An isoleucine flanked by glutamates stands out on one helix of the target, the KH type-2 domain of small ribosomal subunit protein uS3 from Akkermansia muciniphila.

Target sequence: MRKYIKEQLMSAAVSSIVIERAWNSVRITVHTARPGLVIGRKGEEIEKIRQYLQGLCGASTQVNIDIVEIR

Starting nanobody: EVQLVESGGGVVQPGGSLRLSCAASGFIIGDYAMYWYRQAAGIERELIASILSRGNMIYADSVKGRFTISRDNSENTMYLQMNSLRAEDTGLYYCVKLNFDESSTGRLQVYLHWGQGTLVTVSS

Predicted structure:
């Protein structure tokens, strides 16, 4: 999971990735200097990431992503 | 204001078909990822179909080959065609939109906006 996110966002200036698992949910927080690169045009980049993670976690797991701009 | 109104639910026999509709307002449906979720009594909501902004379609294994997601941008409406329905498909079906917002705290949040749901009952 962390490795995939890092690979997809290599150009997005990601400084840290926090992953929190709870009962049937996963929250991923991505800290980046350039949130626009993480999200992509019309959300295309972040949606690809969310869908891939949803597939890894199973259809019944809630996957939530927060993007926090640094600086 | 974003609004999602589901319709088309009802009672159907096993093996039957239903078509769900989601009428969207407050945004252009083709600009966002859209989803269908369902929730049976006593279990968590399940993502069953996605249509991405570019039109890519993704299905959960539980519905693959039986359900088809689509949209009509001219009517600003998303659909779910459900074929070969089974008792386990019974549940509340939600239309869902991917949102991107900057919160009051300066966080850029990616979250889901949910419709109210339409009930599908598959019983003999």
């Amino acid at each position: 999971m962390r490795k995939y996110i890092k690979e997809q966002l290599m150009s997005a200036a990601v400084s840290s990735i926090v992953i929190e698992r709870a009962w049937n949910s996963v929250r991923i927080t991505v800290h980046t200097a350039r949130p626009g690169l993480v999200i992509g045009r019309k959300g295309e980049e972040i949606e690809k990431i969310r869908q891939y993670l949803q597939g890894l976690c199973g259809a019944s797991t809630q996957v939530n992503i927060d993007i926090v701009e640094i600086r | 204001e974003v609004q999602l109104v589901e319709s088309g639910g009802g009672v159907v026999q096993p093996g039957g078909s239903l078509r769900l509709s989601c009428a969207a307002s407050g945004f252009i449906i083709g600009d966002y990822a859209m989803y269908w979720y369902r929730q049976a009594a006593g279990i968590e909501r399940e993502l069953i179909a996605s249509i991405l902004s570019r039109g890519n379609m993704i299905y959960a294994d539980s519905v693959k080959g039986r359900f088809t997601i689509s949209r009509d941008n001219s009517e600003n409406t998303m659909y779910l065609q459900m074929n070969s329905l089974r008792a386990e498909d019974t549940g509340l079906y939600y239309c869902v939109k991917l949102n991107f917002d900057e919160s009051s705290t300066g966080r850029l949040q990616v979250y889901l906006h949910w419709g109210q749901g339409t009930l599908v009952t598959v019983s003999s």

Every structure and binding outcome here is computed rather than measured. Numbering runs sequentially along each chain, not by an antibody scheme. Each variant mutates the running best nanobody, and only improvements carry forward.

## Variant 1

Q: Is Ala33His/Ser50Asn/Leu52His, in CDR1 and CDR2, likely to improve, impair or maintain binding?

A: It likely impairs binding. Neither this variant nor the starting design docks convincingly, so contacts cannot explain why.

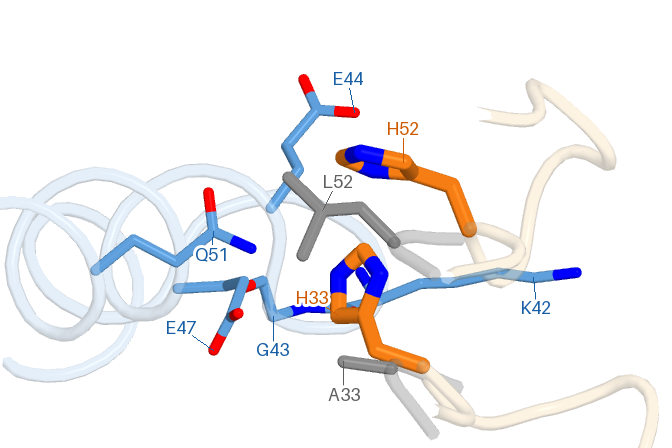
Ala33His and Leu52His near target Glu44, Glu47 and Gln51, with old side chains gray, new ones orange and target residues blue. In every panel, a dashed line is a polar contact in that particular model; some don't hold up in repeat predictions, and the text doesn't count them.

## Variant 2

Q: Could you tell me whether Gly106Arg, in CDR3, gains or loses affinity?

A: It gains predicted affinity and is kept. A credible pose appears, with Arg106 hydrogen-bonding backbone to backbone with target Glu69 and resting against target Arg71 despite their like charges. Replacing flexible glycine may steady the loop.

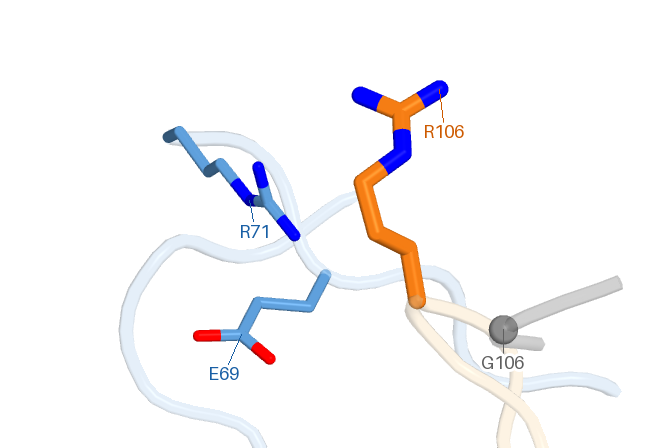
Gly106Arg beside target Glu69 and Arg71.

## Variant 3

Q: How would you describe the impact of Arg107Tyr, in CDR3, on binding?

A: Negligible, most likely. The salt bridge to target Asp66 disappears, and tyrosine only grazes target Ile67, while binder Leu108 moves from target Ile39 to Pro35. Why the lost bridge costs so little is unclear.

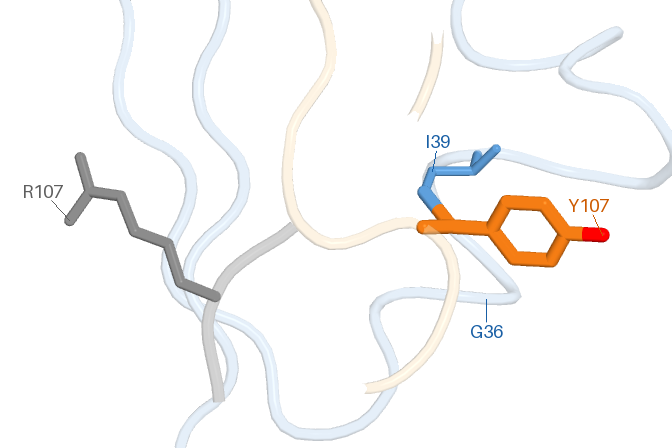
Arg107Tyr near target Gly36 and Ile39, with the old binder overlaid on the new pose.

## Variant 4

Q: Should Leu108Trp/Gln109Arg, in CDR3, improve, impair or maintain binding?

A: It is predicted to improve binding, and both mutations carry forward. The broad Trp108 ring keeps leucine's contacts with target Ile39 and Ile67 and adds Pro35 and Glu69. Arg109 forms a salt bridge with target Asp66, which glutamine only brushed, though it nears the target's positive Arg27. Either mutation could be responsible.

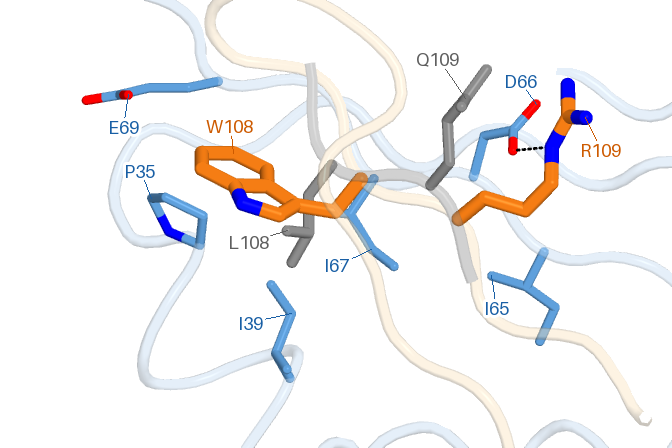
Leu108Trp/Gln109Arg among target Pro35, Ile39, Asp66, Ile67 and Glu69.

## Variant 5

Q: Does Ser53Phe/Leu98Ile/Val110Pro, in CDR2 and CDR3, gain or lose affinity?

A: Predicted affinity falls sharply, and no reliable pose remains. Previously, Ser53 hydrogen-bonded to target Glu44, Leu98 touched target Glu47, and Val110 paired backbones with target Ile65. Proline lacks an amide hydrogen and may break that pairing, but its effect is not isolated.

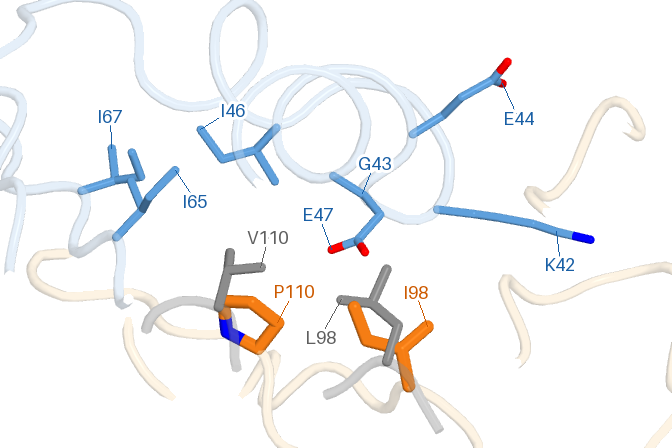
Val110Pro and Leu98Ile near target Ile46, Glu47 and Ile65.

## Variant 6

Q: What impact does Arg106Phe/Arg109Met, in CDR3, have on binding?

A: Negligible, the prediction suggests. Phe106 keeps the backbone bond to target Glu69 and adds contact with target Arg71, while Met109 gives up the bridge to target Asp66. The changes may offset each other.

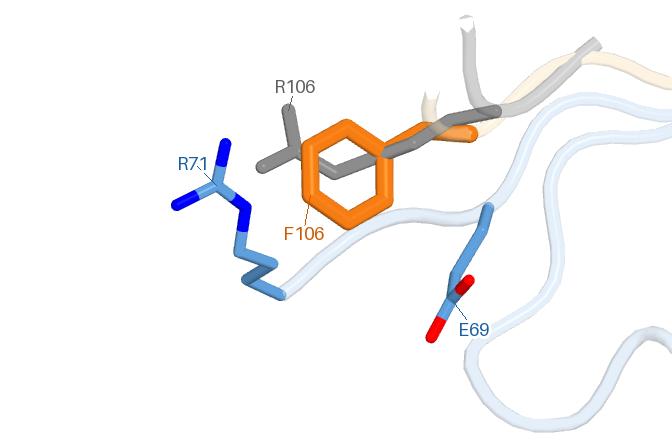
Arg106Phe beside target Glu69 and Arg71.

## Variant 7

Q: Would you expect Ser53Gly, in CDR2, to improve, impair or maintain binding?

A: It likely impairs binding. Serine hydrogen-bonds to target Glu44 through both backbone and hydroxyl, whereas glycine makes no lasting contact. Losing that polar anchor probably explains the decline.

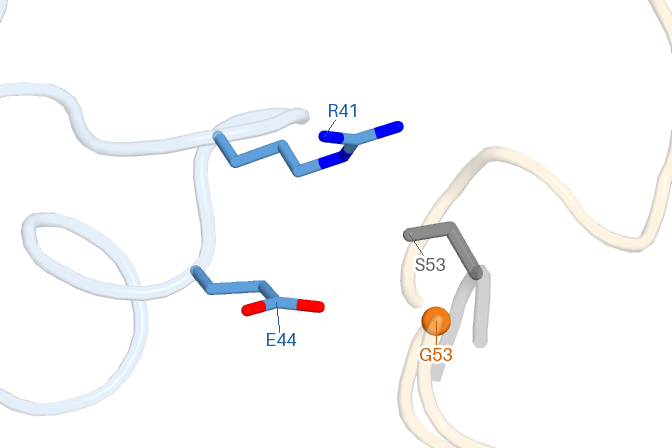
Ser53Gly near target Arg41 and Glu44.

## Variant 8

Q: Does Val110Ile, in CDR3, gain or lose affinity relative to the running best?

A: It gains predicted affinity and is kept. Valine touches target Ile46, and isoleucine also reaches Glu47 and Arg50 on that helix. The extra carbon may fill space better, although the backbone bond to target Ile65 is absent from this model.

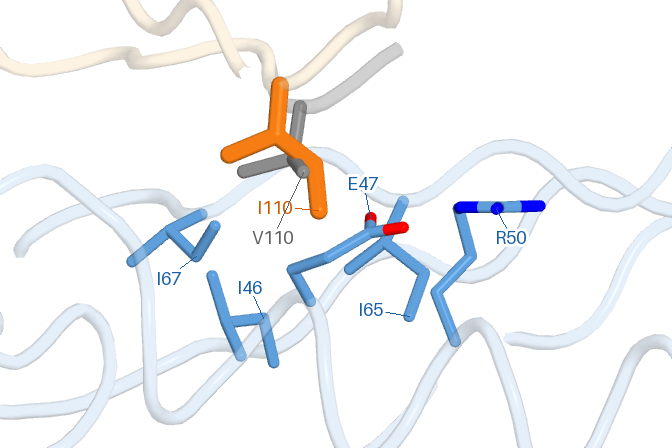
Val110Ile among target Ile46, Glu47, Arg50 and Ile65.

## Variant 9

Q: How does Arg107Tyr affect binding on the present running best?

A: Negatively, most likely. Tyrosine retains packing against target Asp66 and Val68 but replaces the salt bridge with a hydrogen bond, and binder Ile110 loses target Arg50. This mutation was neutral earlier, so its cost seems to depend on the surrounding loop.

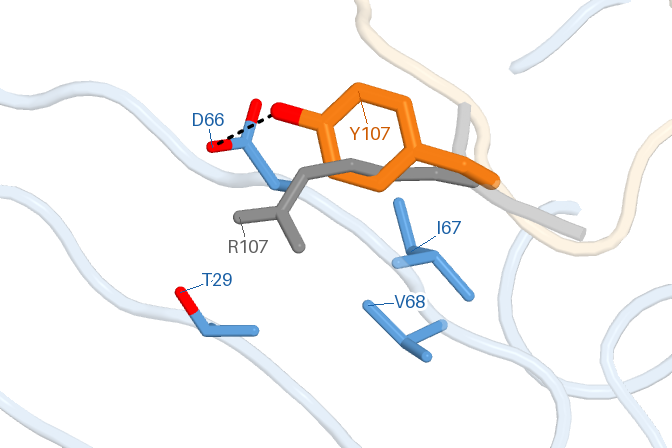
Arg107Tyr beside target Asp66 and Val68.

## Variant 10

Q: Is Tyr32His/Asn99Gln/Phe100Ile, in CDR1 and CDR3, likely to improve, impair or maintain binding?

A: Modelled binding improves, and all three mutations are kept. Ile100 meets target Ile46, whereas phenylalanine lay against target Ile39, Lys42 and Gly43. Binder position 32 stays peripheral, and 99 still makes no steady contact. The pose shifts, bringing binder Ala33 and Ser53 to target Glu47 and binder Ser50 to target Gln51. No single mutation can claim the gain.

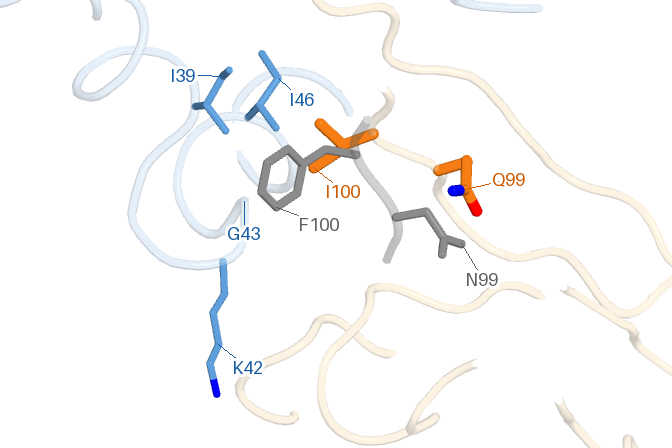
Phe100Ile and Asn99Gln near target Ile39, Lys42, Gly43 and Ile46.

## Variant 11

Q: Could you say whether His32Asp, in CDR1, gains or loses affinity?

A: It loses predicted affinity. Histidine only skims target Glu47, while aspartate forms a salt bridge with target Lys42. However, the pose shifts, breaking hydrogen bonds from binder Ser50 and Ser53 to target Gln51 and Glu47, which may outweigh the bridge.

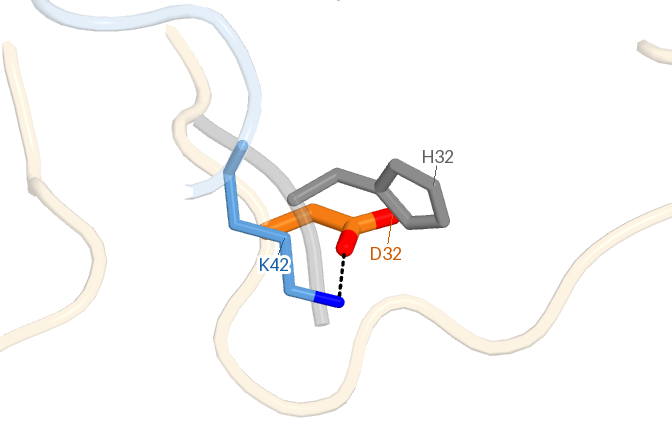
His32Asp beside target Lys42, with the old binder overlaid on the new pose.

## Variant 12

Q: How would you describe the impact of Ala33Ile, in CDR1?

A: Negligible for predicted binding. The side chain's contact moves from target Glu47 to Glu44. Binder Ser50 and Ser53 lose hydrogen bonds, but binder Tyr35 gains one to target Glu47, perhaps compensating.

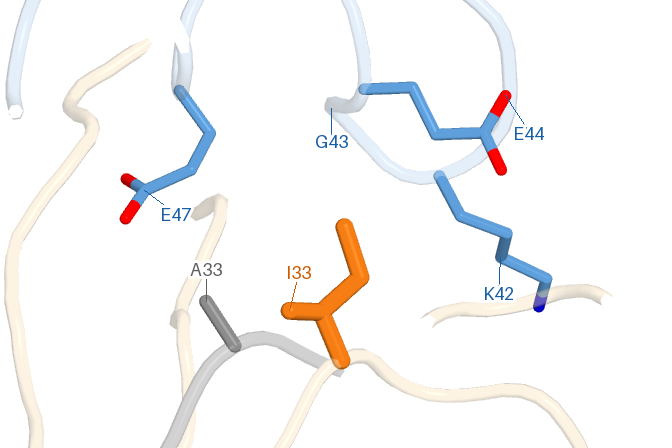
Ala33Ile near target Glu44 and Glu47.

## Variant 13

Q: Should His32Lys/Ile110Phe, in CDR1 and CDR3, improve, impair or maintain binding?

A: It is predicted to impair binding severely. Lys32 finds no steady partner. Phe110 keeps isoleucine's contacts and adds target Ile39, but binder Ile100 loses target Ile46. The ring may crowd its neighbour, though lysine could also contribute.

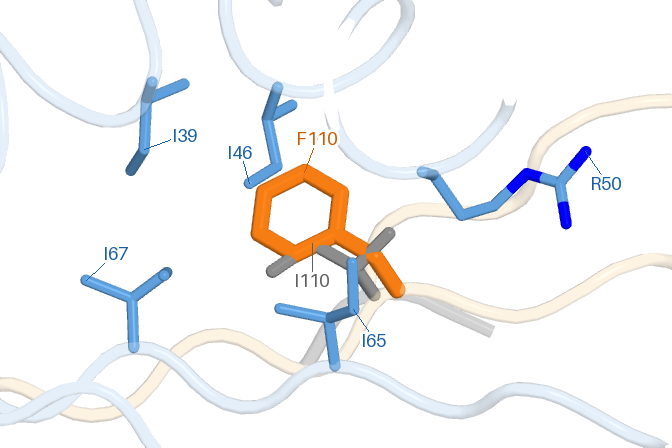
Ile110Phe among target Ile39, Ile46, Ile65 and Ile67.

## Variant 14

Q: Does Leu52Phe, in CDR2, gain or lose affinity?

A: It loses predicted affinity. Leucine lightly touches target Glu47 and Gln51, whereas phenylalanine leans on target Glu44. Binder Ala33, Ser50 and Ser53 lose contacts, suggesting that the ring disturbs their fit along the helix.

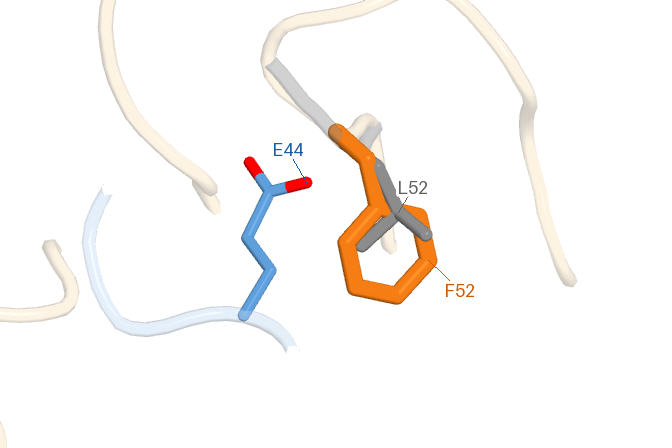
Leu52Phe beside target Glu44, with the old binder overlaid on the new pose.

## Variant 15

Q: What impact does Arg106Trp/Ile110Leu, in CDR3, have on binding?

A: Negative, most likely. Trp106 adds contact with target Arg71, but Leu110 loses target Ile67 and binder Ile100 loses target Ile46. Leucine's different branching may fit less well, although the two mutations cannot be separated.

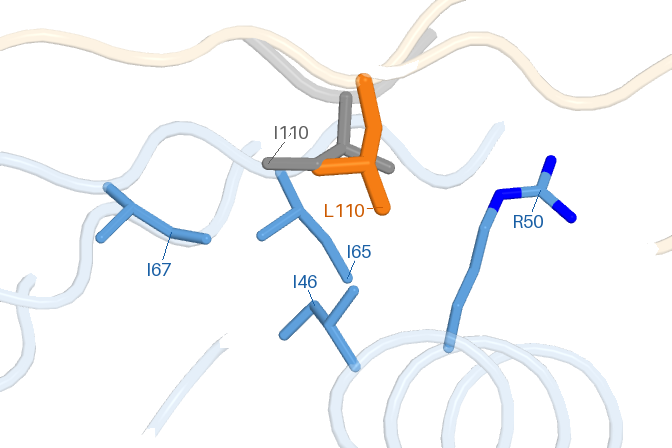
Ile110Leu among target Ile46, Ile65 and Ile67.

## Variant 16

Q: Would you expect Ile100Val/Ile110Gln/Leu112Tyr, in CDR3, to improve, impair or maintain binding?

A: It likely impairs binding greatly. Gln110 hydrogen-bonds to target Glu47 but leaves target Ile65 and Ile67. Val100 trades target Ile46 for Ile39, and Tyr112 trades target Arg50 for Gln62 and Val63. A polar group in the hydrophobic patch is one plausible cause.

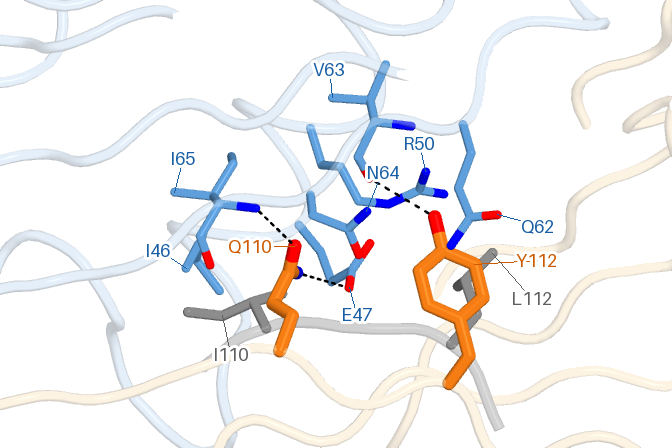
Ile110Gln and Leu112Tyr near target Ile46, Glu47, Arg50, Gln62 and Val63.

## Variant 17

Q: Could you tell me whether Ile110His, in CDR3, gains or loses affinity?

A: It loses a great deal of predicted affinity. Histidine keeps the backbone bond to target Ile65 but loses target Ile67, and binder Ile100 slips from target Ile46 to Ile39. A flat, polar ring apparently suits this aliphatic cluster poorly.

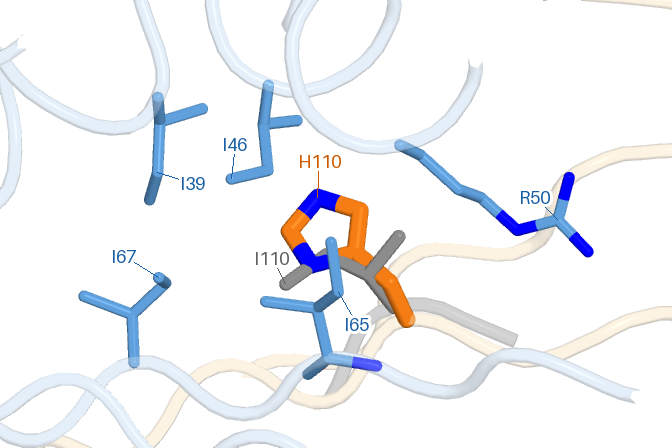
Ile110His among target Ile39, Ile46, Ile65 and Ile67.

## The overall best

Variant 10 is the best design, predicted to bind far better than the start, with moderate confidence in its interface. It carries Tyr32His/Asn99Gln/Phe100Ile/Gly106Arg/Leu108Trp/Gln109Arg/Val110Ile.

Final sequence: EVQLVESGGGVVQPGGSLRLSCAASGFIIGDHAMYWYRQAAGIERELIASILSRGNMIYADSVKGRFTISRDNSENTMYLQMNSLRAEDTGLYYCVKLQIDESSTRRWRIYLHWGQGTLVTVSS

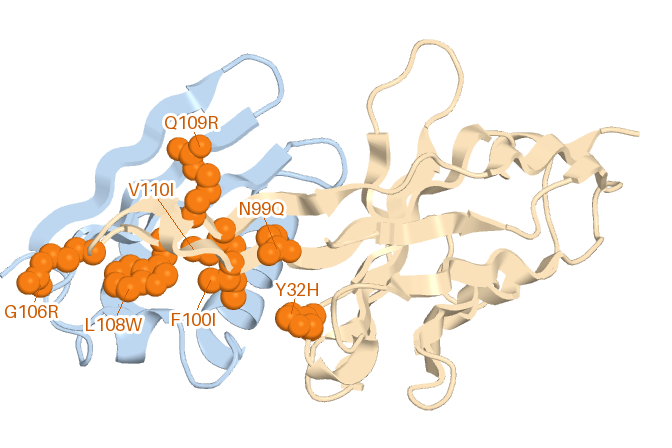
The final complex, with the target pale blue, the binder pale orange and mutated side chains as orange spheres.

The predictions favor a CDR3 that pairs with the target's strand, joining the backbones of binder positions 106, 108 and 110 to target Glu69, Ile67 and Ile65. At binder position 110 they prefer isoleucine, nestled among target Ile46, Ile65 and Ile67, and at 106 arginine over glycine. Binder Trp108 and Ile100 extend the hydrophobic contact, and Arg107 and Arg109 pair with target Asp66, though of these only Arg107 is tested alone.

Along the helix, the models favor small hydrogen-bonding residues, with binder Ser50 and Ser53 facing target Gln51 and Glu47. In the binder, they disfavor glycine at 53, phenylalanine at 52, aspartate at 32 and especially histidine at 110. Proline, phenylalanine, leucine and glutamine at 110 are also suspect, although each appears only alongside other mutations.